The starting design is a 76-residue helical minibinder that lays its first two helices against loops and adjoining strands of its target, a virion structural protein.

Target sequence: MAQNFHRYTLNAVGVVAADIPDGANFDSVDTIVGIHIANVTTNAITVDCYINDGTNDIHLVLGAPIAAGGALQILDGGAKVVVKSGDRLYVKSDTAASADVWVSVVDAISTPVT

Starting design: SREAAEFRREFPREAARAYIEAREVSPELAARLVAFELRVARAMESPGFARQVRELRREFRELRREIREALRRARQ

Co-folded model of the target and the binder:
Amino acid sequence: MAQNFHRYTLNAVGVVAADIPDGANFDSVDTIVGIHIANVTTNAITVDCYINDGTNDIHLVLGAPIAAGGALQILDGGAKVVVKSGDRLYVKSDTAASADVWVSVVDAISTPVT
Amino acid sequence: SREAAEFRREFPREAARAYIEAREVSPELAARLVAFELRVARAMESPGFARQVRELRREFRELRREIREALRRARQ
Repeated sequence: MAQNFHRYTLNAVGVVAADIPDGANFDSVDTIVGIHIANVTTNAITVDCYINDGTNDIHLVLGAPIAAGGALQILDGGAKVVVKSGDRLYVKSDTAASADVWVSVVDAISTPVT
Repeated sequence: SREAAEFRREFPREAARAYIEAREVSPELAARLVAFELRVARAMESPGFARQVRELRREFRELRREIREALRRARQ
């Protein structure tokens, strides 16, 4: 059972949604095991985090508050989100240059071979 | 269009860098960048976005140039 771990980051996300992975869809069946969003400003912000599945935006959080200097764990308590090729993860904020994002993904290519 | 898709990918990251720089040297430039970012967000939701991309990219480059010049002067 081989697992590949991937980390994706975005620096200072603002009011225009930024995608993860940068400029690409997920390219296999992946499991997102962590989404950490930090408020890097001195004011409270709100963030949206959603997955576009090729057709719809499916929100993990919408307008979630993060206190000044605080952070939000979108997937806490061992929650996991399975994504497929074609899915795109997005983050945006209500405030310019306000959110740092860290995404941890496990890419399990250990599907049994026939 | 290809140009519109590229701008959508690039702009959030470039705007974040530009804002951090502007905030360091000029509240006025930082405010102009925030206003511009809001205009871009609205444009991206409009049916005419593809037609606006070249102008938006040009305006953004000019604003970044002003910010970089202000940074240079502040470091003398």

From the binder's first helix, Phe11 rests on target Val16, and Pro12 on target Val16, Ala17 and Ala18. Binder Arg13 forms salt bridges with target Asp19 and Asp22, binder Ala16 meets target Ala12, and binder Tyr19 covers target Ala96 and Ala97. From the second helix, Glu37 lies against target Val15, and Val40 and Met44 against target Val16. Every structure and effect on binding described here comes from computation, not experiment. All substitutions are in the binder.

What does Pro12Asn/Arg17Glu/Leu38Glu/Met44Ala do to the starting design? Pro12 and Met44 share target Val16, Leu38 grazes target Val15, and Arg17 has no lasting contact.

The design is predicted to bind worse and cannot be placed reliably on the target. Losing nonpolar cover over target Val16 may contribute, though no substitution is tested alone.

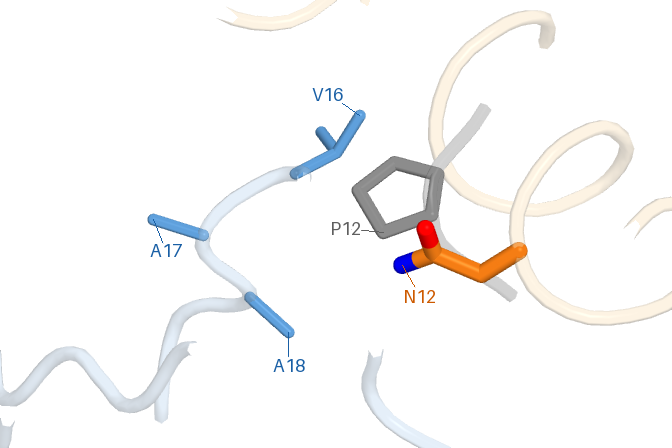
Pro12Asn beside target Val16, Ala17 and Ala18, with the old side chain gray, the new one orange and target residues blue. These views use one predicted model apiece and draw its polar contacts as dashes; only those that persist from model to model count as bonds in the text.

How does Phe11Tyr/Pro12Asp/Glu37Tyr/Val40Lys fare? Glu37 touches target Val15, and the other three residues touch target Val16.

A weaker binder is expected, with no dependable pose. Putting charged aspartate and lysine beside a nonpolar valine is one plausible cost.

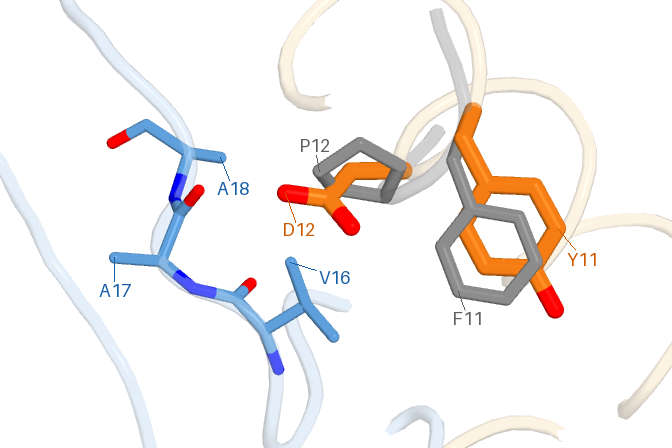
Pro12Asp and Phe11Tyr, overlaid on the earlier pose, with target Val16, Ala17 and Ala18.

What about Glu37Ile alone, where the glutamate leans on target Val15?

This design is predicted to bind worse, and its placement is uncertain. Although isoleucine seems a natural partner for valine, the site may need glutamate's reach or polar tip.

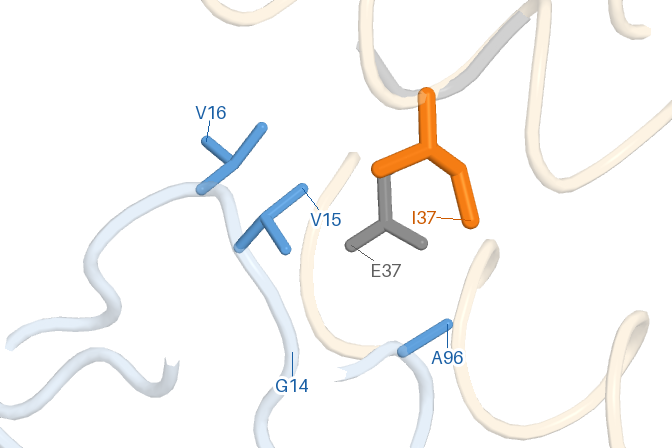
Glu37Ile, overlaid on the earlier pose, with target Gly14, Val15, Val16 and Ala96.

What happens when Phe11Trp enlarges the ring resting on target Val16?

The result is expected to be a weaker binder, so the starting design stays. No clear pose emerges, perhaps because the larger ring does not fit.

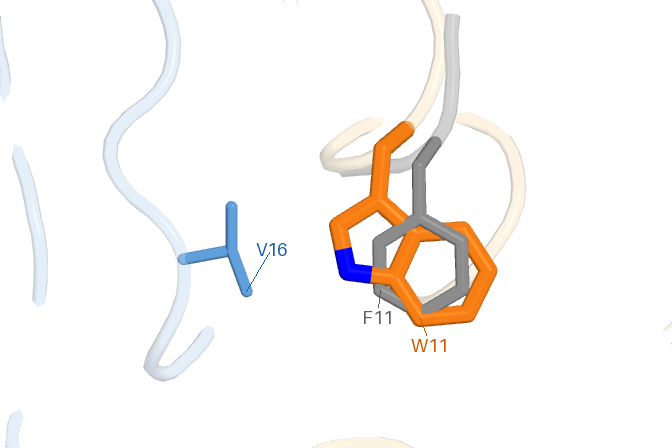
Phe11Trp, overlaid on the earlier pose, with target Val16.

How does Ala16Gly/Leu38Lys/Glu55Asp compare? Ala16 sits on target Ala12, Leu38 brushes target Val15, and Glu55, in the third helix, has no steady partner on the target.

The design is predicted to bind better and becomes the best design so far. Gly16 lightly touches target Asn11, Ala12 and Ala97, Lys38 still brushes target Val15, and Asp55 stays out of contact. Removing a methyl group might let the first helix settle more comfortably, but the credit cannot be assigned.

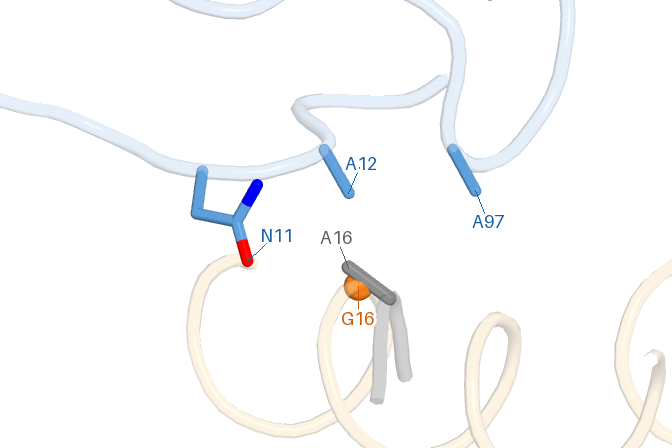
Ala16Gly with target Asn11, Ala12 and Ala97.

With those substitutions kept, what does Tyr19Phe/Ile20Leu/Glu21Leu/Gln52Met do? Here Tyr19 contacts target Ala97 and Ile20 contacts target Ala12, while Glu21 and Gln52 make no regular contact.

It is expected to give a stronger binder, and all four substitutions carry forward. Phe19 covers target Ala96 and Ala97, Leu20 spans target Ala12 and Ala97, and Leu21 and Met52 remain off the interface. Fuller nonpolar packing over these small alanines may explain the gain, though no single substitution is isolated.

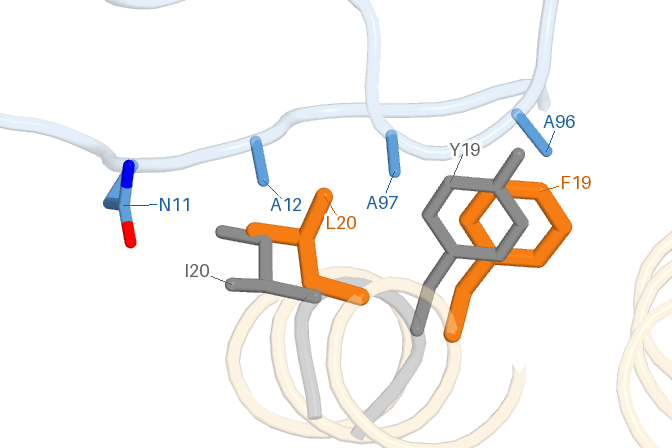
Tyr19Phe and Ile20Leu with target Asn11, Ala12, Ala96 and Ala97.

What follows from Arg13Trp? In the best design so far, the arginine forms a salt bridge with target Asp19 and a hydrogen bond to its backbone.

The design is predicted to bind far worse and has no trustworthy pose. Tryptophan cannot pair charges with the aspartate, which probably matters more than any surface it adds.

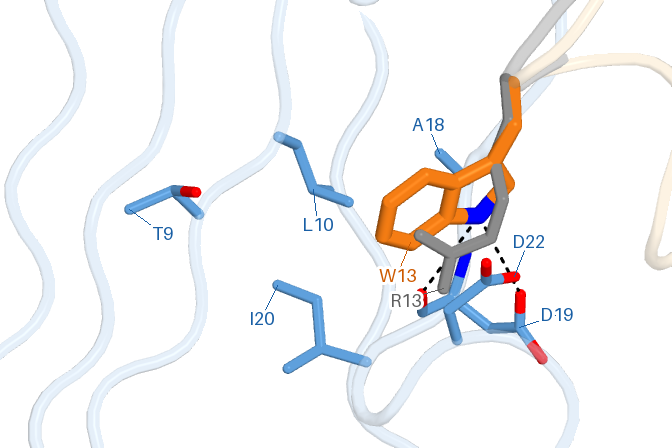
Arg13Trp with target Leu10, Ala18, Asp19, Ile20 and Asp22.

Where does Pro12Lys/Glu37Val/Val40Leu/Ala41Val lead? Pro12 covers target Val16 through Ala18. Glu37 now lies along target Gly14 through Val16 and hydrogen-bonds to the backbone of target Val15. Val40 presses on target Val16, and Ala41 skims both target valines.

A much weaker binder is expected. Its contacts are uncertain, but valine at position 37 cannot keep the side-chain hydrogen bond, and the larger residues elsewhere may crowd the target loop.

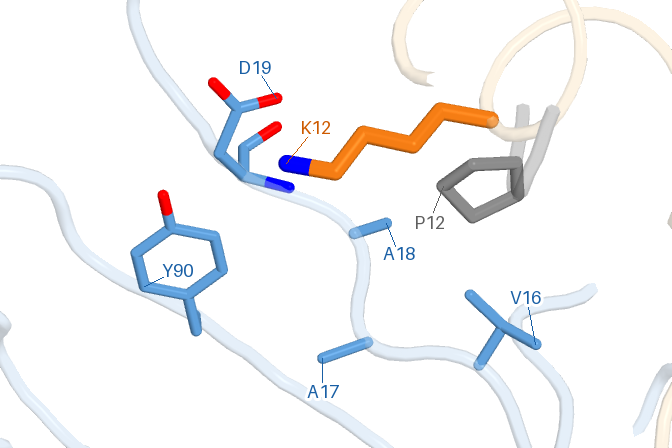
Pro12Lys, overlaid on the earlier pose, with target Val16 through Asp19 and Tyr90.

What is the effect of Arg9His/Pro12Met/Gly16Val? Arg9 lies near the like charge of target Arg88, Pro12 covers target Val16 through Ala18, and Gly16 just reaches target Ala12 and Ala97.

This design is predicted to bind much worse, with no settled placement. Any relief from charge repulsion is presumably outweighed by losing the proline, adding bulk at position 16, or both.

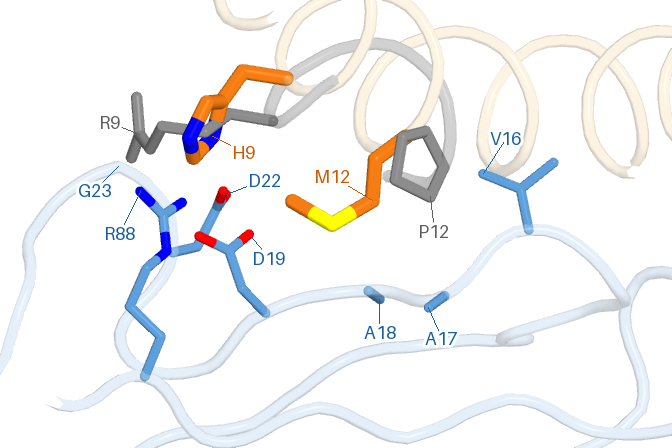
Pro12Met and Arg9His with target Val16 through Asp19, Asp22 and Arg88.

How does Arg13Leu fare, putting an aliphatic side chain where arginine bonds to target Asp19?

It is expected to make a far weaker binder. Leu13 finds no lasting target contact, suggesting, as tryptophan does, that hydrophobicity cannot replace arginine's charge and hydrogen bonding.

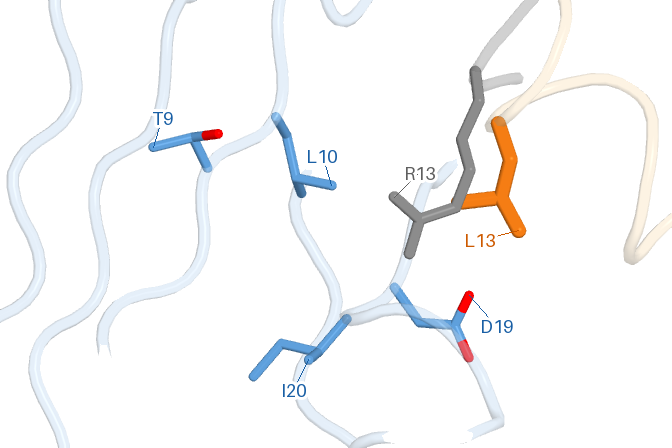
Arg13Leu with target Thr9, Leu10, Asp19 and Ile20.

What comes of Arg8Lys/Pro12Asp/Glu37Arg? Arg8 has no steady target contact, while Pro12 and Glu37 together cover target Gly14 through Ala18.

The design is predicted to bind far worse, and its pose is unresolved. A charge in place of proline and a charge reversal at position 37 could each disturb the fit along this stretch.

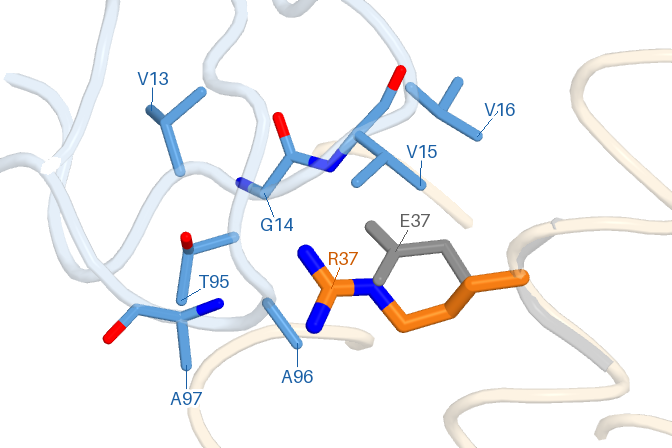
Glu37Arg, overlaid on the earlier pose, with target Val13 through Val16 and Thr95 through Ala97.

What about Pro12Leu/Arg13Phe/Met44Leu? Pro12 and Met44 both meet target Val16, and Arg13 pairs with target Asp19.

A far weaker binder is expected, without a reliable pose. Losing the salt bridge may be enough, judging by the single substitutions at position 13, so little can be inferred about the leucines.

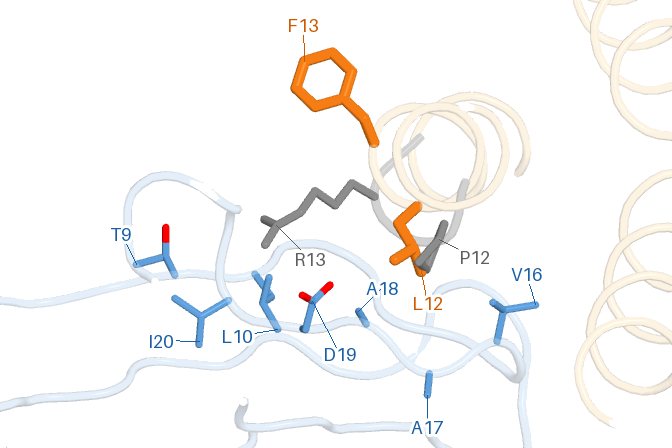
Pro12Leu and Arg13Phe with target Leu10 and Val16 through Ile20.

How does the first helix respond to Phe11Trp/Arg13His/Arg17Phe/Phe19Leu? Phe11 touches target Val16, Arg13 bonds to target Asp19, Phe19 covers target Ala96 and Ala97, and Arg17 has no regular contact.

The design is predicted to bind much worse and cannot be positioned with confidence. Histidine is shorter than arginine and mostly neutral, and Phe11Trp is unfavorable alone in the starting design, so both may contribute.

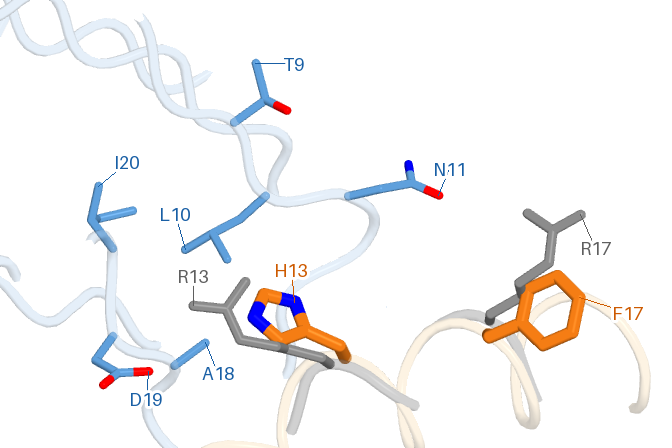
Arg13His and Arg17Phe, overlaid on the earlier pose, with target Leu10, Asn11, Ala18 and Asp19.

What does Glu37Phe do, given that the glutamate lines target Gly14 through Val16 and bonds to the backbone of target Val15?

The result is expected to be a much weaker binder, with its placement in doubt. Like isoleucine, phenylalanine offers nonpolar surface but cannot accept that hydrogen bond, which suggests the carboxylate matters.

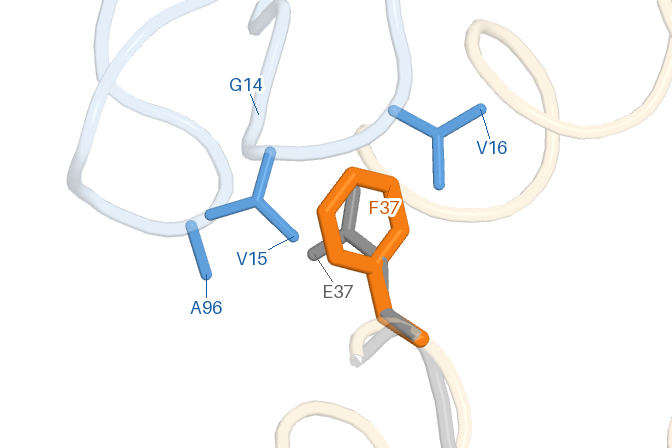
Glu37Phe, overlaid on the earlier pose, with target Gly14, Val15, Val16 and Ala96.

What happens with Val34Ala, at a second-helix position that only grazes target Ala96?

This design is predicted to bind far better and becomes the best design so far. Ala34 also only grazes target Ala96, so its contacts do not explain the gain. Alanine favors helices more than valine does, and its smaller size might let neighboring residues seat better.

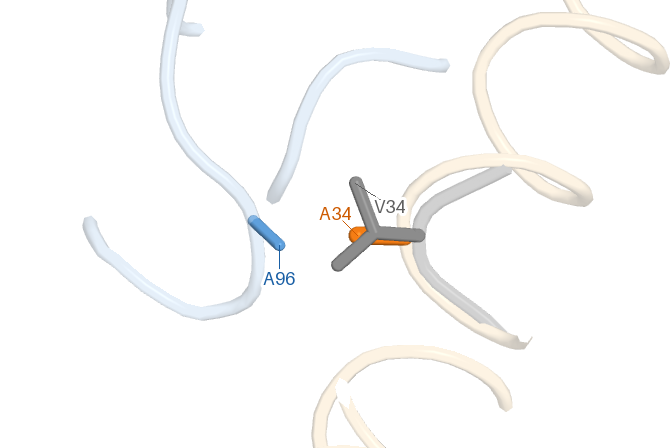
Val34Ala with target Ala96.

With Ala34 kept, how does Gly48Tyr compare? The glycine lies in a binder loop without steady target contact.

The design is predicted to bind about as well, and the substitution is not kept. Tyr48 finds no lasting partner on the target either, which probably explains the lack of change.

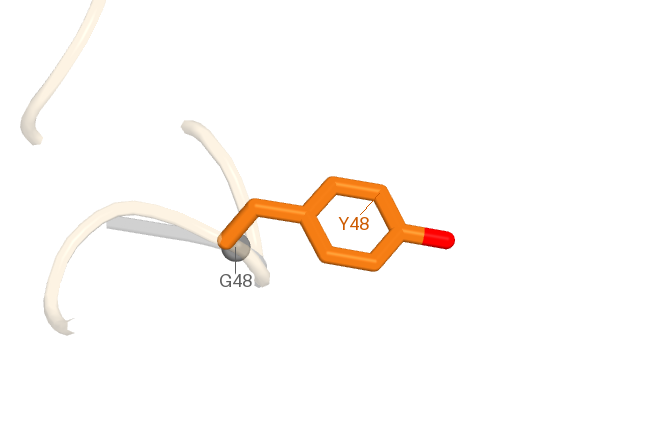
Gly48Tyr, with no target residue near enough to be drawn.

What results from Arg13Gln/Lys38Asn/Val40Met? Arg13 now rests on target Leu10, forms salt bridges with target Asp19 and Asp22, and keeps its backbone hydrogen bond. Lys38 brushes target Val15, and Val40 sits against target Val16.

A far weaker binder is expected. Gln13 still touches target Leu10 and bonds to the backbone of target Asn11, but the salt bridges are gone. Asn38 brushes target Val15, and Met40 only skims target Val16. The lost charge pairing is a likely cause, possibly alongside looser packing.

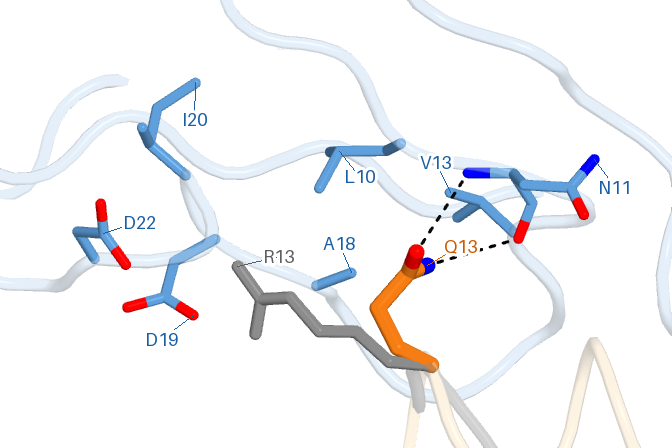
Arg13Gln with target Leu10, Asn11, Asp19 and Asp22.

How does Pro12Ile/Glu37Thr/Val40Trp fare? All three original residues touch target Val16, and Glu37 now hydrogen-bonds to the backbone of target Val15 and Val16.

The design is predicted to bind much worse, with no dependable pose. Threonine may be too short to reach that backbone and tryptophan too bulky, though neither effect can be separated from losing the proline.

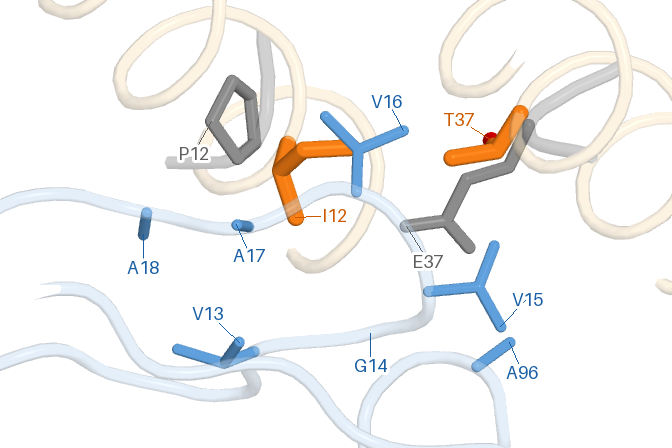
Glu37Thr and Pro12Ile, overlaid on the earlier pose, with target Val13 through Ala18 and Ala96.

The best design overall carries Ala16Gly/Tyr19Phe/Ile20Leu/Glu21Leu/Val34Ala/Leu38Lys/Gln52Met/Glu55Asp. It is expected to be a far stronger binder than the starting design, and its interface is modelled with confidence.

Final design: SREAAEFRREFPREAGRAFLLAREVSPELAARLAAFEKRVARAMESPGFARMVRDLRREFRELRREIREALRRARQ

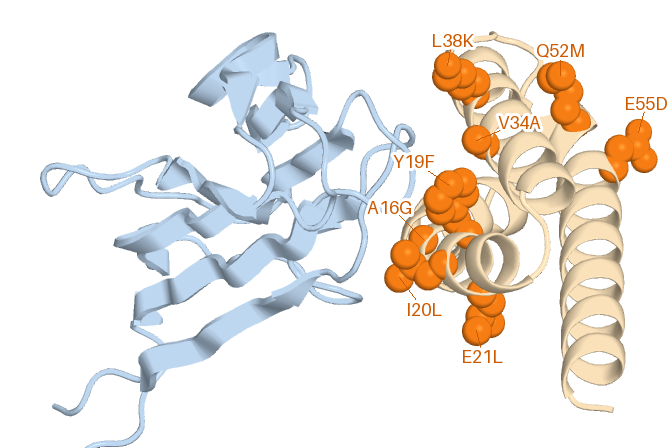
The final complex, with the target pale blue, the binder pale orange and side chains that differ from the start as orange spheres.

Against this target, the predictions favor polar anchors set among close-fitting nonpolar residues. On the binder, Arg13 supplies a long, positive side chain for target Asp19 and Asp22, and Glu37 supplies a carboxylate for the backbone of target Val15 and Val16. Binder Phe11, Pro12, Val40 and Met44 surround target Val16, while binder Phe19 and Leu20 cover the patch at target Ala96 and Ala97. Small residues appear to suit the lightly touching positions: alanine at binder position 34 and, less certainly, glycine at 16.

The predictions argue against replacing binder Arg13 or Glu37, even with hydrophobic residues, and against enlarging binder Phe11 to tryptophan. Binder Pro12, Val40 and Met44 also seem best left in place, although that evidence comes only from designs with several substitutions.